# Tuning a minibinder against a VOC domain-containing protein

A phenylalanine on one helix of the target, a VOC domain-containing protein, meets both helices of a 68-residue minibinder. From there the site extends across hydrophobic strands to a second target helix.

Target sequence: MKRMHIHVAVENLGDSIRFYSAMFGNAEPAVLKADYCKWELTDPAVNFAISQRGAKPGVDHVGIQVETDAELAEMNARFAAAQLPVQIQTGTTCCYARSDKAWTIDPQGVAWETFKTLEAAPVYGRSREPSQPHAQSPAACCATGEKLAEESNEQH

Starting binder: HLSPGLQRADERVLAQLKEILDNLRDWRDSNKAAGDERNAGEIELLDELISWGQAFYDEQAKFYKAQQ

Co-folded model of the target and the binder:
Amino acid sequence: MKRMHIHVAVENLGDSIRFYSAMFGNAEPAVLKADYCKWELTDPAVNFAISQRGAKPGVDHVGIQVETDAELAEMNARFAAAQLPVQIQTGTTCCYARSDKAWTIDPQGVAWETFKTLEAAPVYGRSREPSQPHAQSPAACCATGEKLAEESNEQH
Amino acid sequence: HLSPGLQRADERVLAQLKEILDNLRDWRDSNKAAGDERNAGEIELLDELISWGQAFYDEQAKFYKAQQ
Repeated sequence: MKRMHIHVAVENLGDSIRFYSAMFGNAEPAVLKADYCKWELTDPAVNFAISQRGAKPGVDHVGIQVETDAELAEMNARFAAAQLPVQIQTGTTCCYARSDKAWTIDPQGVAWETFKTLEAAPVYGRSREPSQPHAQSPAACCATGEKLAEESNEQH
Repeated sequence: HLSPGLQRADERVLAQLKEILDNLRDWRDSNKAAGDERNAGEIELLDELISWGQAFYDEQAKFYKAQQ
């Protein structure tokens, strides 16, 4: 099943989990961690995730969850044909999942993630912090790069 | 049941989702205007995303109104 993906950065995970759980009719999260929560809804087909990791509150990015390598390759080809900058990441761990993905920035500055999930992961992995995955727009990475490197220290 | 700060944060998310949906519609319309045969799959995907996003937005807006 393909899903629209929406990731919202929040200031208080516990409050947001209570709010979105009520909105989704007390649907059980697919992933629940101290800093992250994700619901995989079926009607509408939405992959909705929230995180409390220091990012600016609000919609952090959106995306398309695809099911096949062919679908992922097709989307990558469309972004390239539209001359949008595309950052490819293969087997990358983020958000407690390993995936193949592509990042691009739309004309309004909204980050888009097109991804095929490969498997669950036991660690958050690399955040899409503006300094790291935002580098898929090489010219756009300059504003926030130096500080966010410490947020990826979850190696322990 | 919601704190005032959480309600304001959710209003921001709703506004951002609406803007994203409007951008998706503009993107779809540009693809229709630019070409047809090679863009058919992209237009269909954009239509699906708009449909899913709009349905999610409507549910969230309805839920938020009920909290008033």

All structures here are modeled, so every effect on binding is a prediction rather than a measurement.

## Glu59Met

Glu59, on the binder's second helix, has no stable contact with the target. With methionine here, predicted affinity increases greatly. Met59 rests against target Phe24 and Pro44, probably covering a nonpolar patch that suits a carboxylate poorly. The change is carried forward.

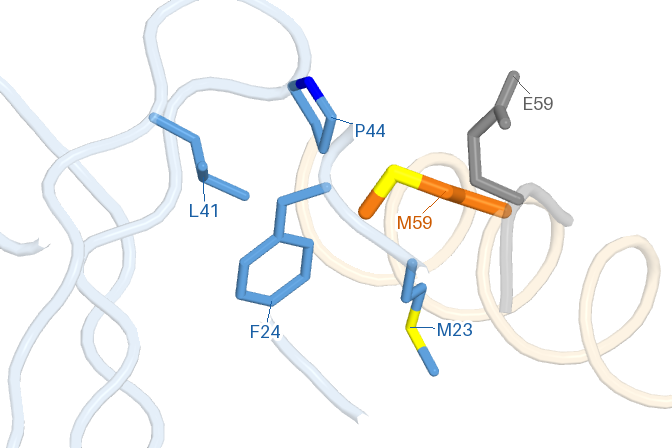
Glu59Met, with the old side chain in gray, the new in orange, and target Met23, Phe24, Leu41 and Pro44 in blue. Dashes in these pictures mark polar contacts in a single prediction; a bond that most other predictions lack is treated as absent in the text.

## Arg12Ser/Met59Trp

Binder Arg12, on the first helix, grazes target Pro57 and Gly58, while Met59 covers Phe24 and Pro44. Serine and tryptophan make a far poorer predicted binder than the best design so far. Ser12 has no steady partner, and Trp59 adds target Leu41. Either the lost arginine or the bulky indole could be responsible.

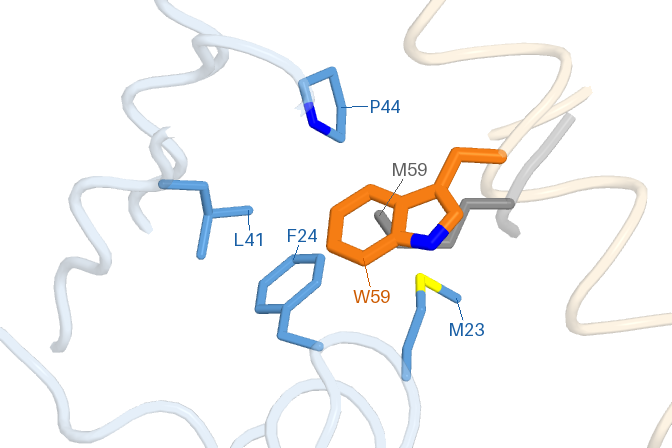
Met59Trp beside target Met23, Phe24, Leu41 and Pro44.

## Val13Ile/Leu24Trp

This variant enlarges binder Val13 and Leu24, which touch target Val8 and Trp112, respectively. It is computed to be strongly unfavorable. Both contacts persist and Trp24 also reaches target Met4, so crowding is plausible, though neither change can be singled out.

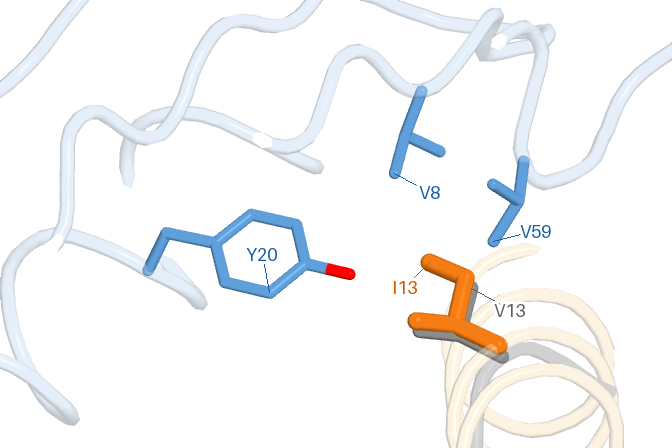
Val13Ile near target Val8, Tyr20 and Val59.

## Phe56Met

Binder Phe56 sits among target Ile6, Phe24, Leu41, Pro44, Val46 and Phe48. Methionine is predicted to impair binding. It loses Leu41 and Pro44, and its flexible chain may fill this hydrophobic pocket less firmly.

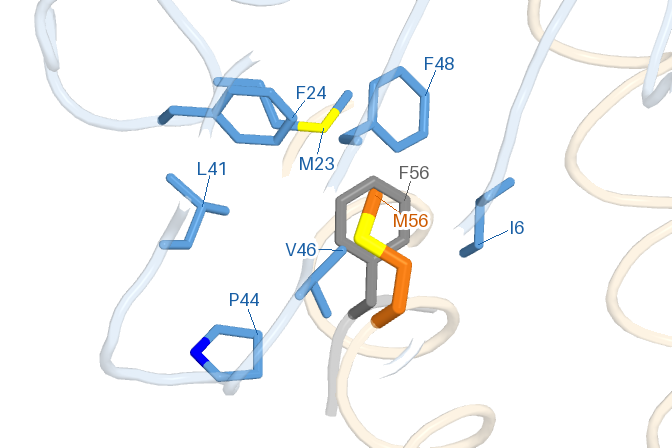
Phe56Met among target Ile6, Phe24, Leu41, Pro44, Val46 and Phe48.

## Trp52Phe

Binder Trp52 lies across target Lys2, Arg3, Met4 and Ala45. Phenylalanine leaves predicted affinity about the same. It touches the same residues, suggesting that a smaller ring suffices, but Trp52 stays.

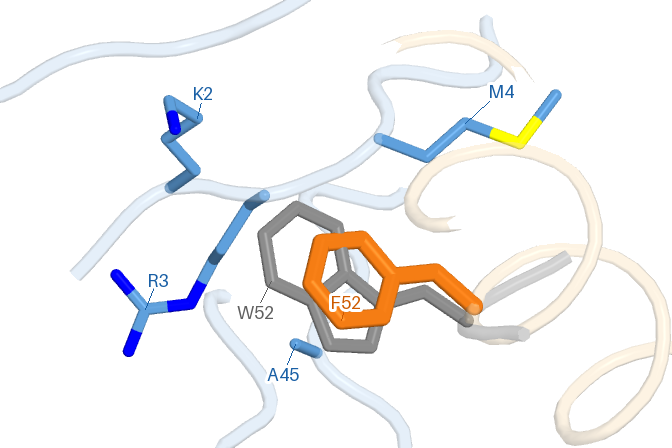
Trp52Phe against target Lys2, Arg3, Met4 and Ala45.

## Leu24Phe

Binder Leu24, against target Trp112, now changes alone to phenylalanine. The variant comes out behind in the prediction. Like tryptophan earlier, the ring adds target Met4, yet this space seems to suit a smaller aliphatic side chain.

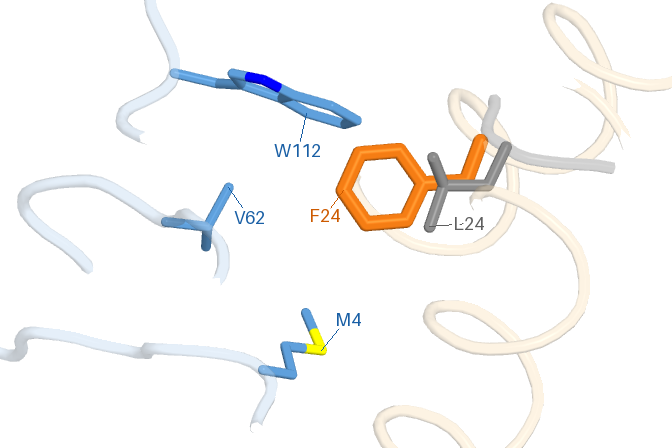
Leu24Phe near target Met4, Val62 and Trp112.

## Gln16Met/Leu24Val

Binder Gln16 touches target Gly58 and hydrogen-bonds to the Val59 backbone, while Leu24 meets Trp112. With methionine and valine, predicted affinity decreases sharply. The model cannot place this variant reliably. Methionine lacks glutamine's hydrogen-bonding amide and valine has less reach than leucine, so either could matter.

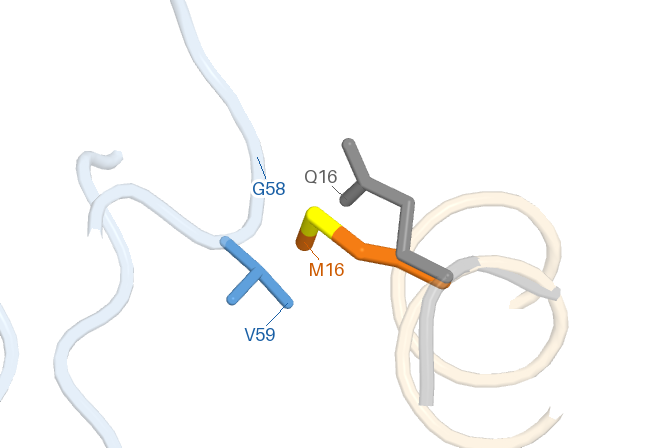
Gln16Met, overlaid on the earlier design's pose, beside target Gly58 and Val59.

## Arg12Tyr

Tyrosine replaces binder Arg12, which only brushes target Pro57 and Gly58. The result is a much poorer predicted binder. Tyr12 lies against Gly58, while the distant hydrogen bond from the binder's Gly41 backbone to target Arg78 disappears. The local contacts do not explain so large an effect.

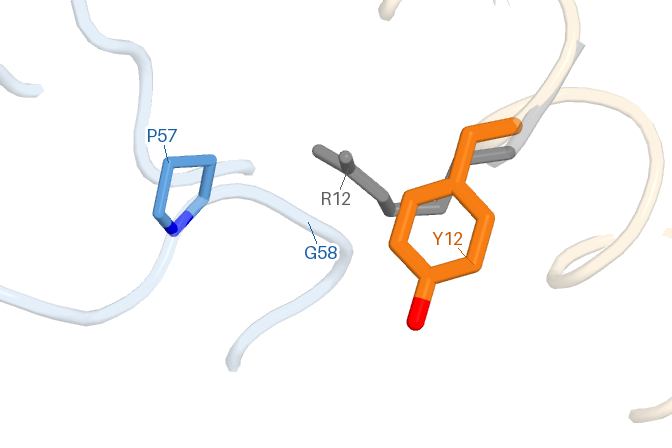
Arg12Tyr beside target Pro57 and Gly58.

## Leu45Tyr/Phe63Asp

On the binder's second helix, Leu45 contacts target Ile64, Met75 and Arg78, and Phe63 contacts Phe19, Ala22 and Met23. Tyrosine and aspartate are predicted to impair binding severely. No reliable bound arrangement emerges. Extra bulk at 45 or a charge against nonpolar surface at 63 may be the cause.

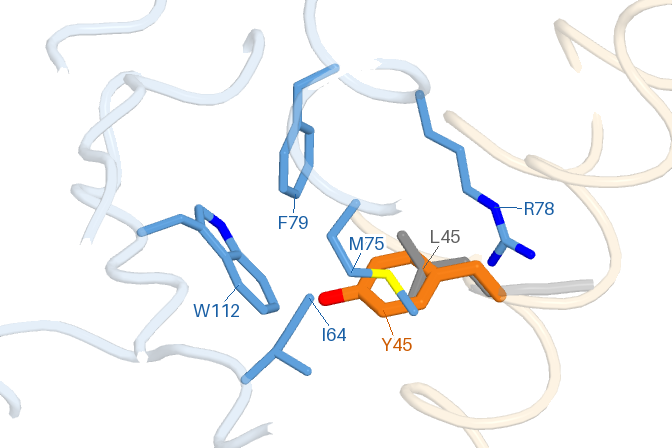
Leu45Tyr, overlaid on the earlier design's pose, among target Ile64, Met75, Arg78, Phe79 and Trp112.

## Val13Met

Binder Val13, resting on target Val8, becomes methionine. Predicted affinity decreases. Met13 also reaches target Phe48 and Val59, but binder Gln16 loses touch with Gly58, hinting that the longer chain displaces its neighbors.

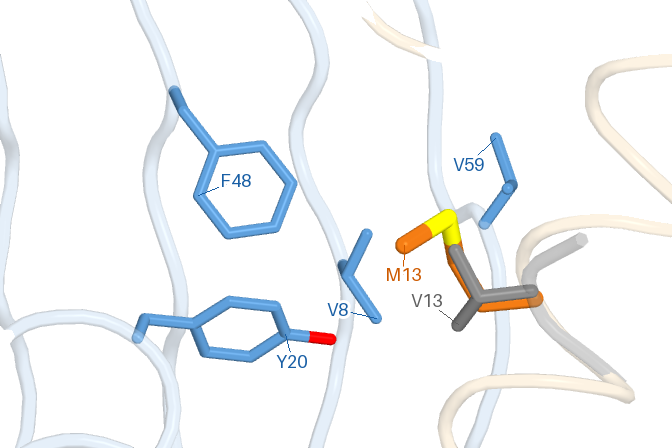
Val13Met among target Val8, Tyr20, Phe48 and Val59.

## Gln60Phe

Binder Gln60 lies against target Met23. Phenylalanine here is computed to be unfavorable. The ring adds target Phe19 and Tyr20, so the contacts alone do not explain the result. A side chain with a polar tip may fit better.

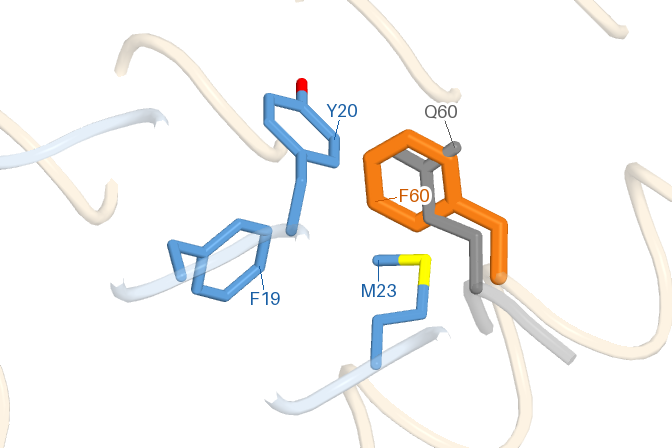
Gln60Phe beside target Phe19, Tyr20 and Met23.

## Glu42Leu

Glu42, early in the binder's second helix, makes only glancing contact with target Arg78 and Ala82. Leucine comes out far ahead in the prediction. It settles against target Ala82 and Leu84, which likely prefer a hydrocarbon to a charge, and binder Glu44 gains a salt bridge to Arg78. Leu42 joins Met59 in the best design so far.

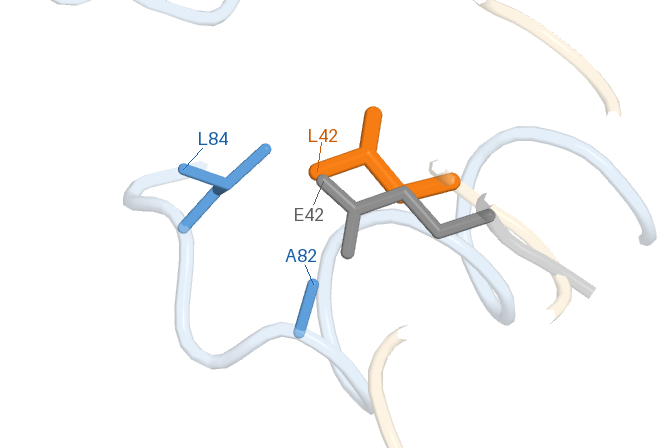
Glu42Leu against target Ala82 and Leu84.

## Glu48Tyr/Leu49Phe

Binder Glu48 forms a salt bridge with target Arg78, and Leu49 touches Met4, Ile64 and Trp112. Making both aromatic gives a poorer predicted binder. Tyr48 finds no lasting partner, while Phe49 trades target Ile64 for Val62 and Gly63. The lost charge pair and the altered packing are both possible causes.

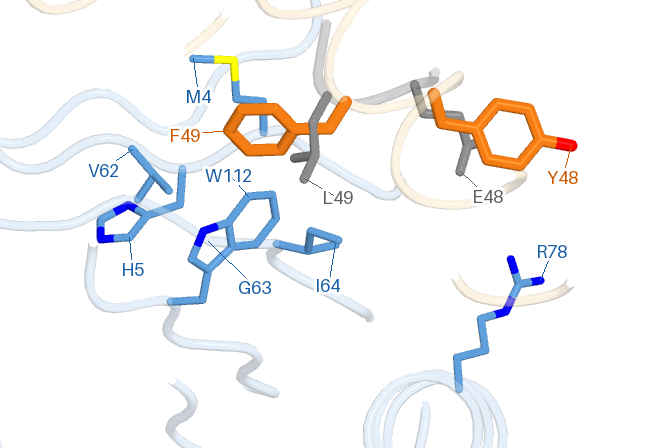
Glu48Tyr/Leu49Phe near target Met4, Val62, Gly63, Ile64, Arg78 and Trp112.

## Leu6Met/Asp10Val

Binder Leu6 and Asp10 both touch target Phe19. Methionine and valine together are predicted to improve binding. Met6 extends to target Asp15 and Ser16, Val10 offers Phe19 a nonpolar neighbor, and binder Gln60 gains a hydrogen bond to Tyr20. Better coverage of this target helix may explain the gain, which belongs to the pair. Both changes are kept.

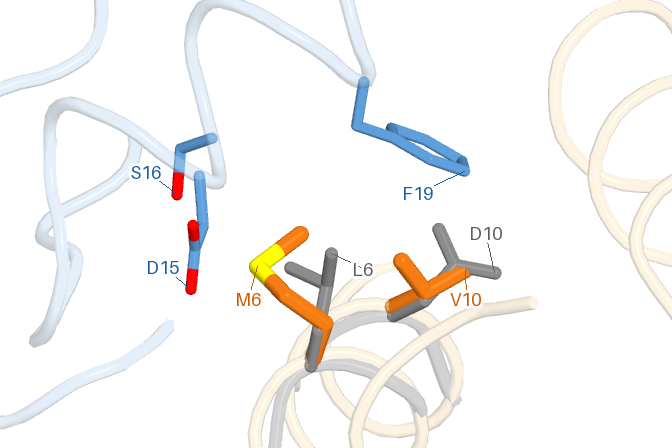
Leu6Met/Asp10Val beside target Asp15, Ser16 and Phe19.

## Phe56Leu

Binder Phe56, whose pocket now includes target Met23, becomes leucine. The prediction is essentially unchanged. Leu56 retains only target Phe24, Val46 and Phe48, so the ring appears dispensable. Branched leucine may sit more firmly than methionine, although the two are tested in different backgrounds. Phe56 stays.

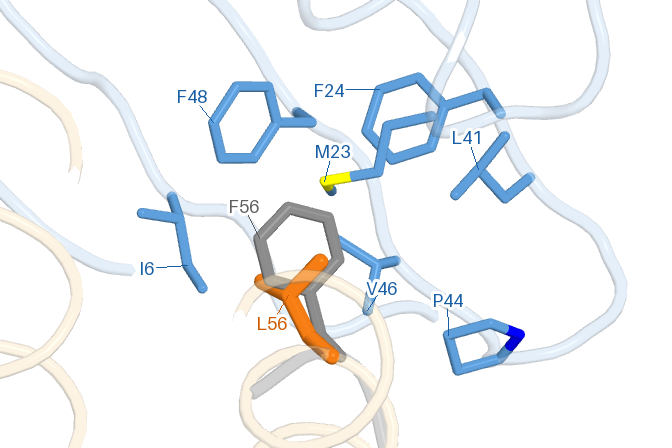
Phe56Leu among target Ile6, Met23, Phe24, Leu41, Pro44, Val46 and Phe48.

## Val10Asn/Gln60Tyr

Binder Val10 touches target Phe19, while Gln60 touches Met23 and hydrogen-bonds to Tyr20. Asparagine and tyrosine come out about level in the prediction and are not adopted. Both meet Phe19, and Tyr60 preserves the hydrogen bond. Phenylalanine cannot, which may explain its poorer showing, though the two changes here could also offset each other.

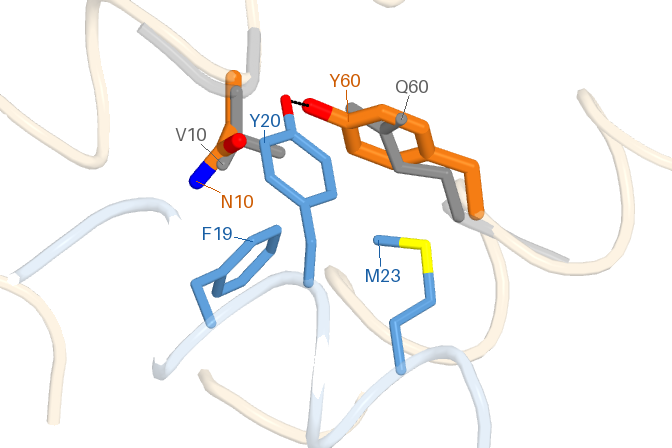
Val10Asn/Gln60Tyr near target Phe19, Tyr20 and Met23.

## Phe63Tyr

Binder Phe63 covers target Phe19, Ala22 and Met23. Tyrosine is computed to be roughly neutral. Its contacts are the same, suggesting that the ring does the work and the hydroxyl is tolerated. Phe63 is retained.

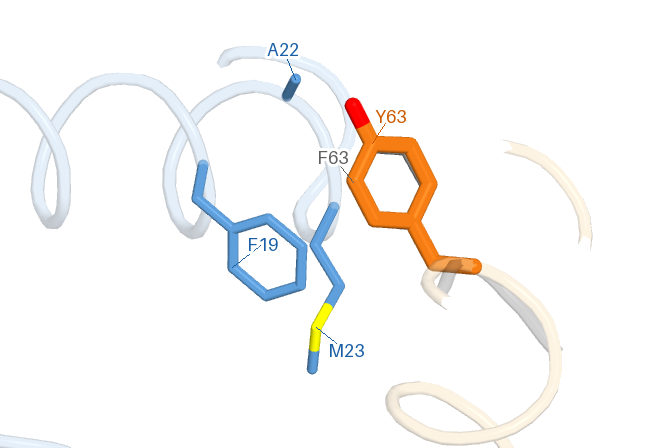
Phe63Tyr against target Phe19, Ala22 and Met23.

## Met6Lys/Trp27Glu

Binder Met6 touches target Asp15, Ser16 and Phe19, and Trp27 touches Leu84, Asp106 and Pro107. With lysine and glutamate, predicted affinity decreases. Lys6 forms a salt bridge with Asp15 but loses its other partners, while Glu27 gives up Leu84 and sits near the like charge of Asp106. Lost packing and repulsion probably outweigh the new bridge.

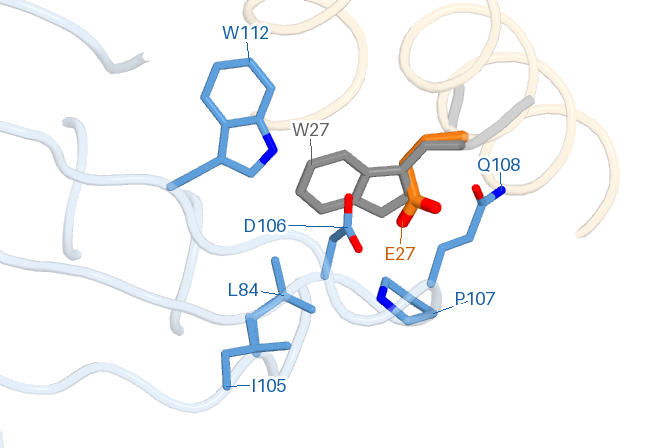
Trp27Glu near target Leu84, Asp106 and Pro107.

## Asn39His

Binder Asn39 skims target Ala82. Histidine makes little difference to predicted affinity and is not kept. It rests more fully on Ala82, but this small contact seems to add little.

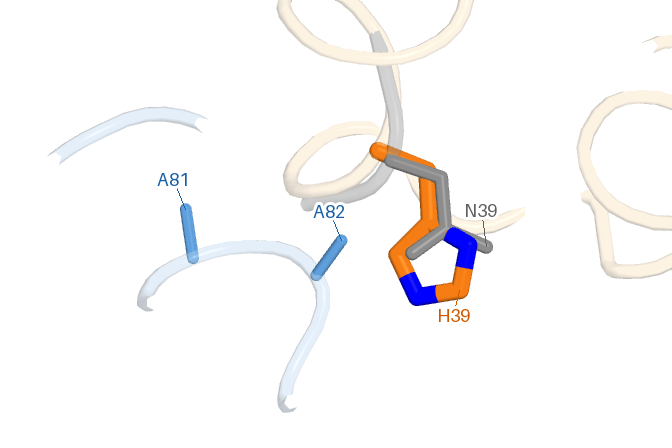
Asn39His beside target Ala81 and Ala82.

## The resulting design

The best design overall carries Leu6Met/Asp10Val/Glu42Leu/Glu59Met. It is a far better predicted binder than the start, with a confidently modeled interface.

Final binder: HLSPGMQRAVERVLAQLKEILDNLRDWRDSNKAAGDERNAGLIELLDELISWGQAFYDMQAKFYKAQQ

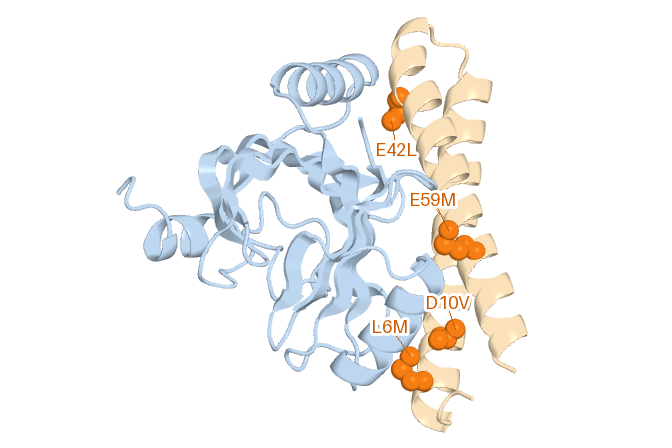
The final complex, with the target in pale blue, the binder in pale orange and the changed side chains as orange spheres.

## What this target wants from a binder

The predictions most clearly favor medium-sized nonpolar side chains at two binder positions: methionine at 59, against target Met23, Phe24 and Pro44, and leucine at 42, against target Phe79, Ala82 and Leu84. They also favor binder Met6 and Val10 together beside target Phe19.

Over the target's strands, the models prefer compact aliphatic residues at binder positions 13 and 24, and retain leucines at 45 and 49. They accept tryptophan or phenylalanine at 52, phenylalanine or leucine at 56, and phenylalanine or tyrosine at 63. The favored design also keeps Arg12 and Trp27, hydrogen bonds from Gln16 and Gln60 to target Val59 and Tyr20, and salt bridges from Glu44 and Glu48 to target Arg78.

The predictions discourage replacing binder Arg12, enlarging 13 or 24, and placing methionine at 56 or phenylalanine at 60. Charges at 6, 27 and 63 also look risky, though they appear only in paired changes. Touching more target residues does not by itself raise predicted affinity.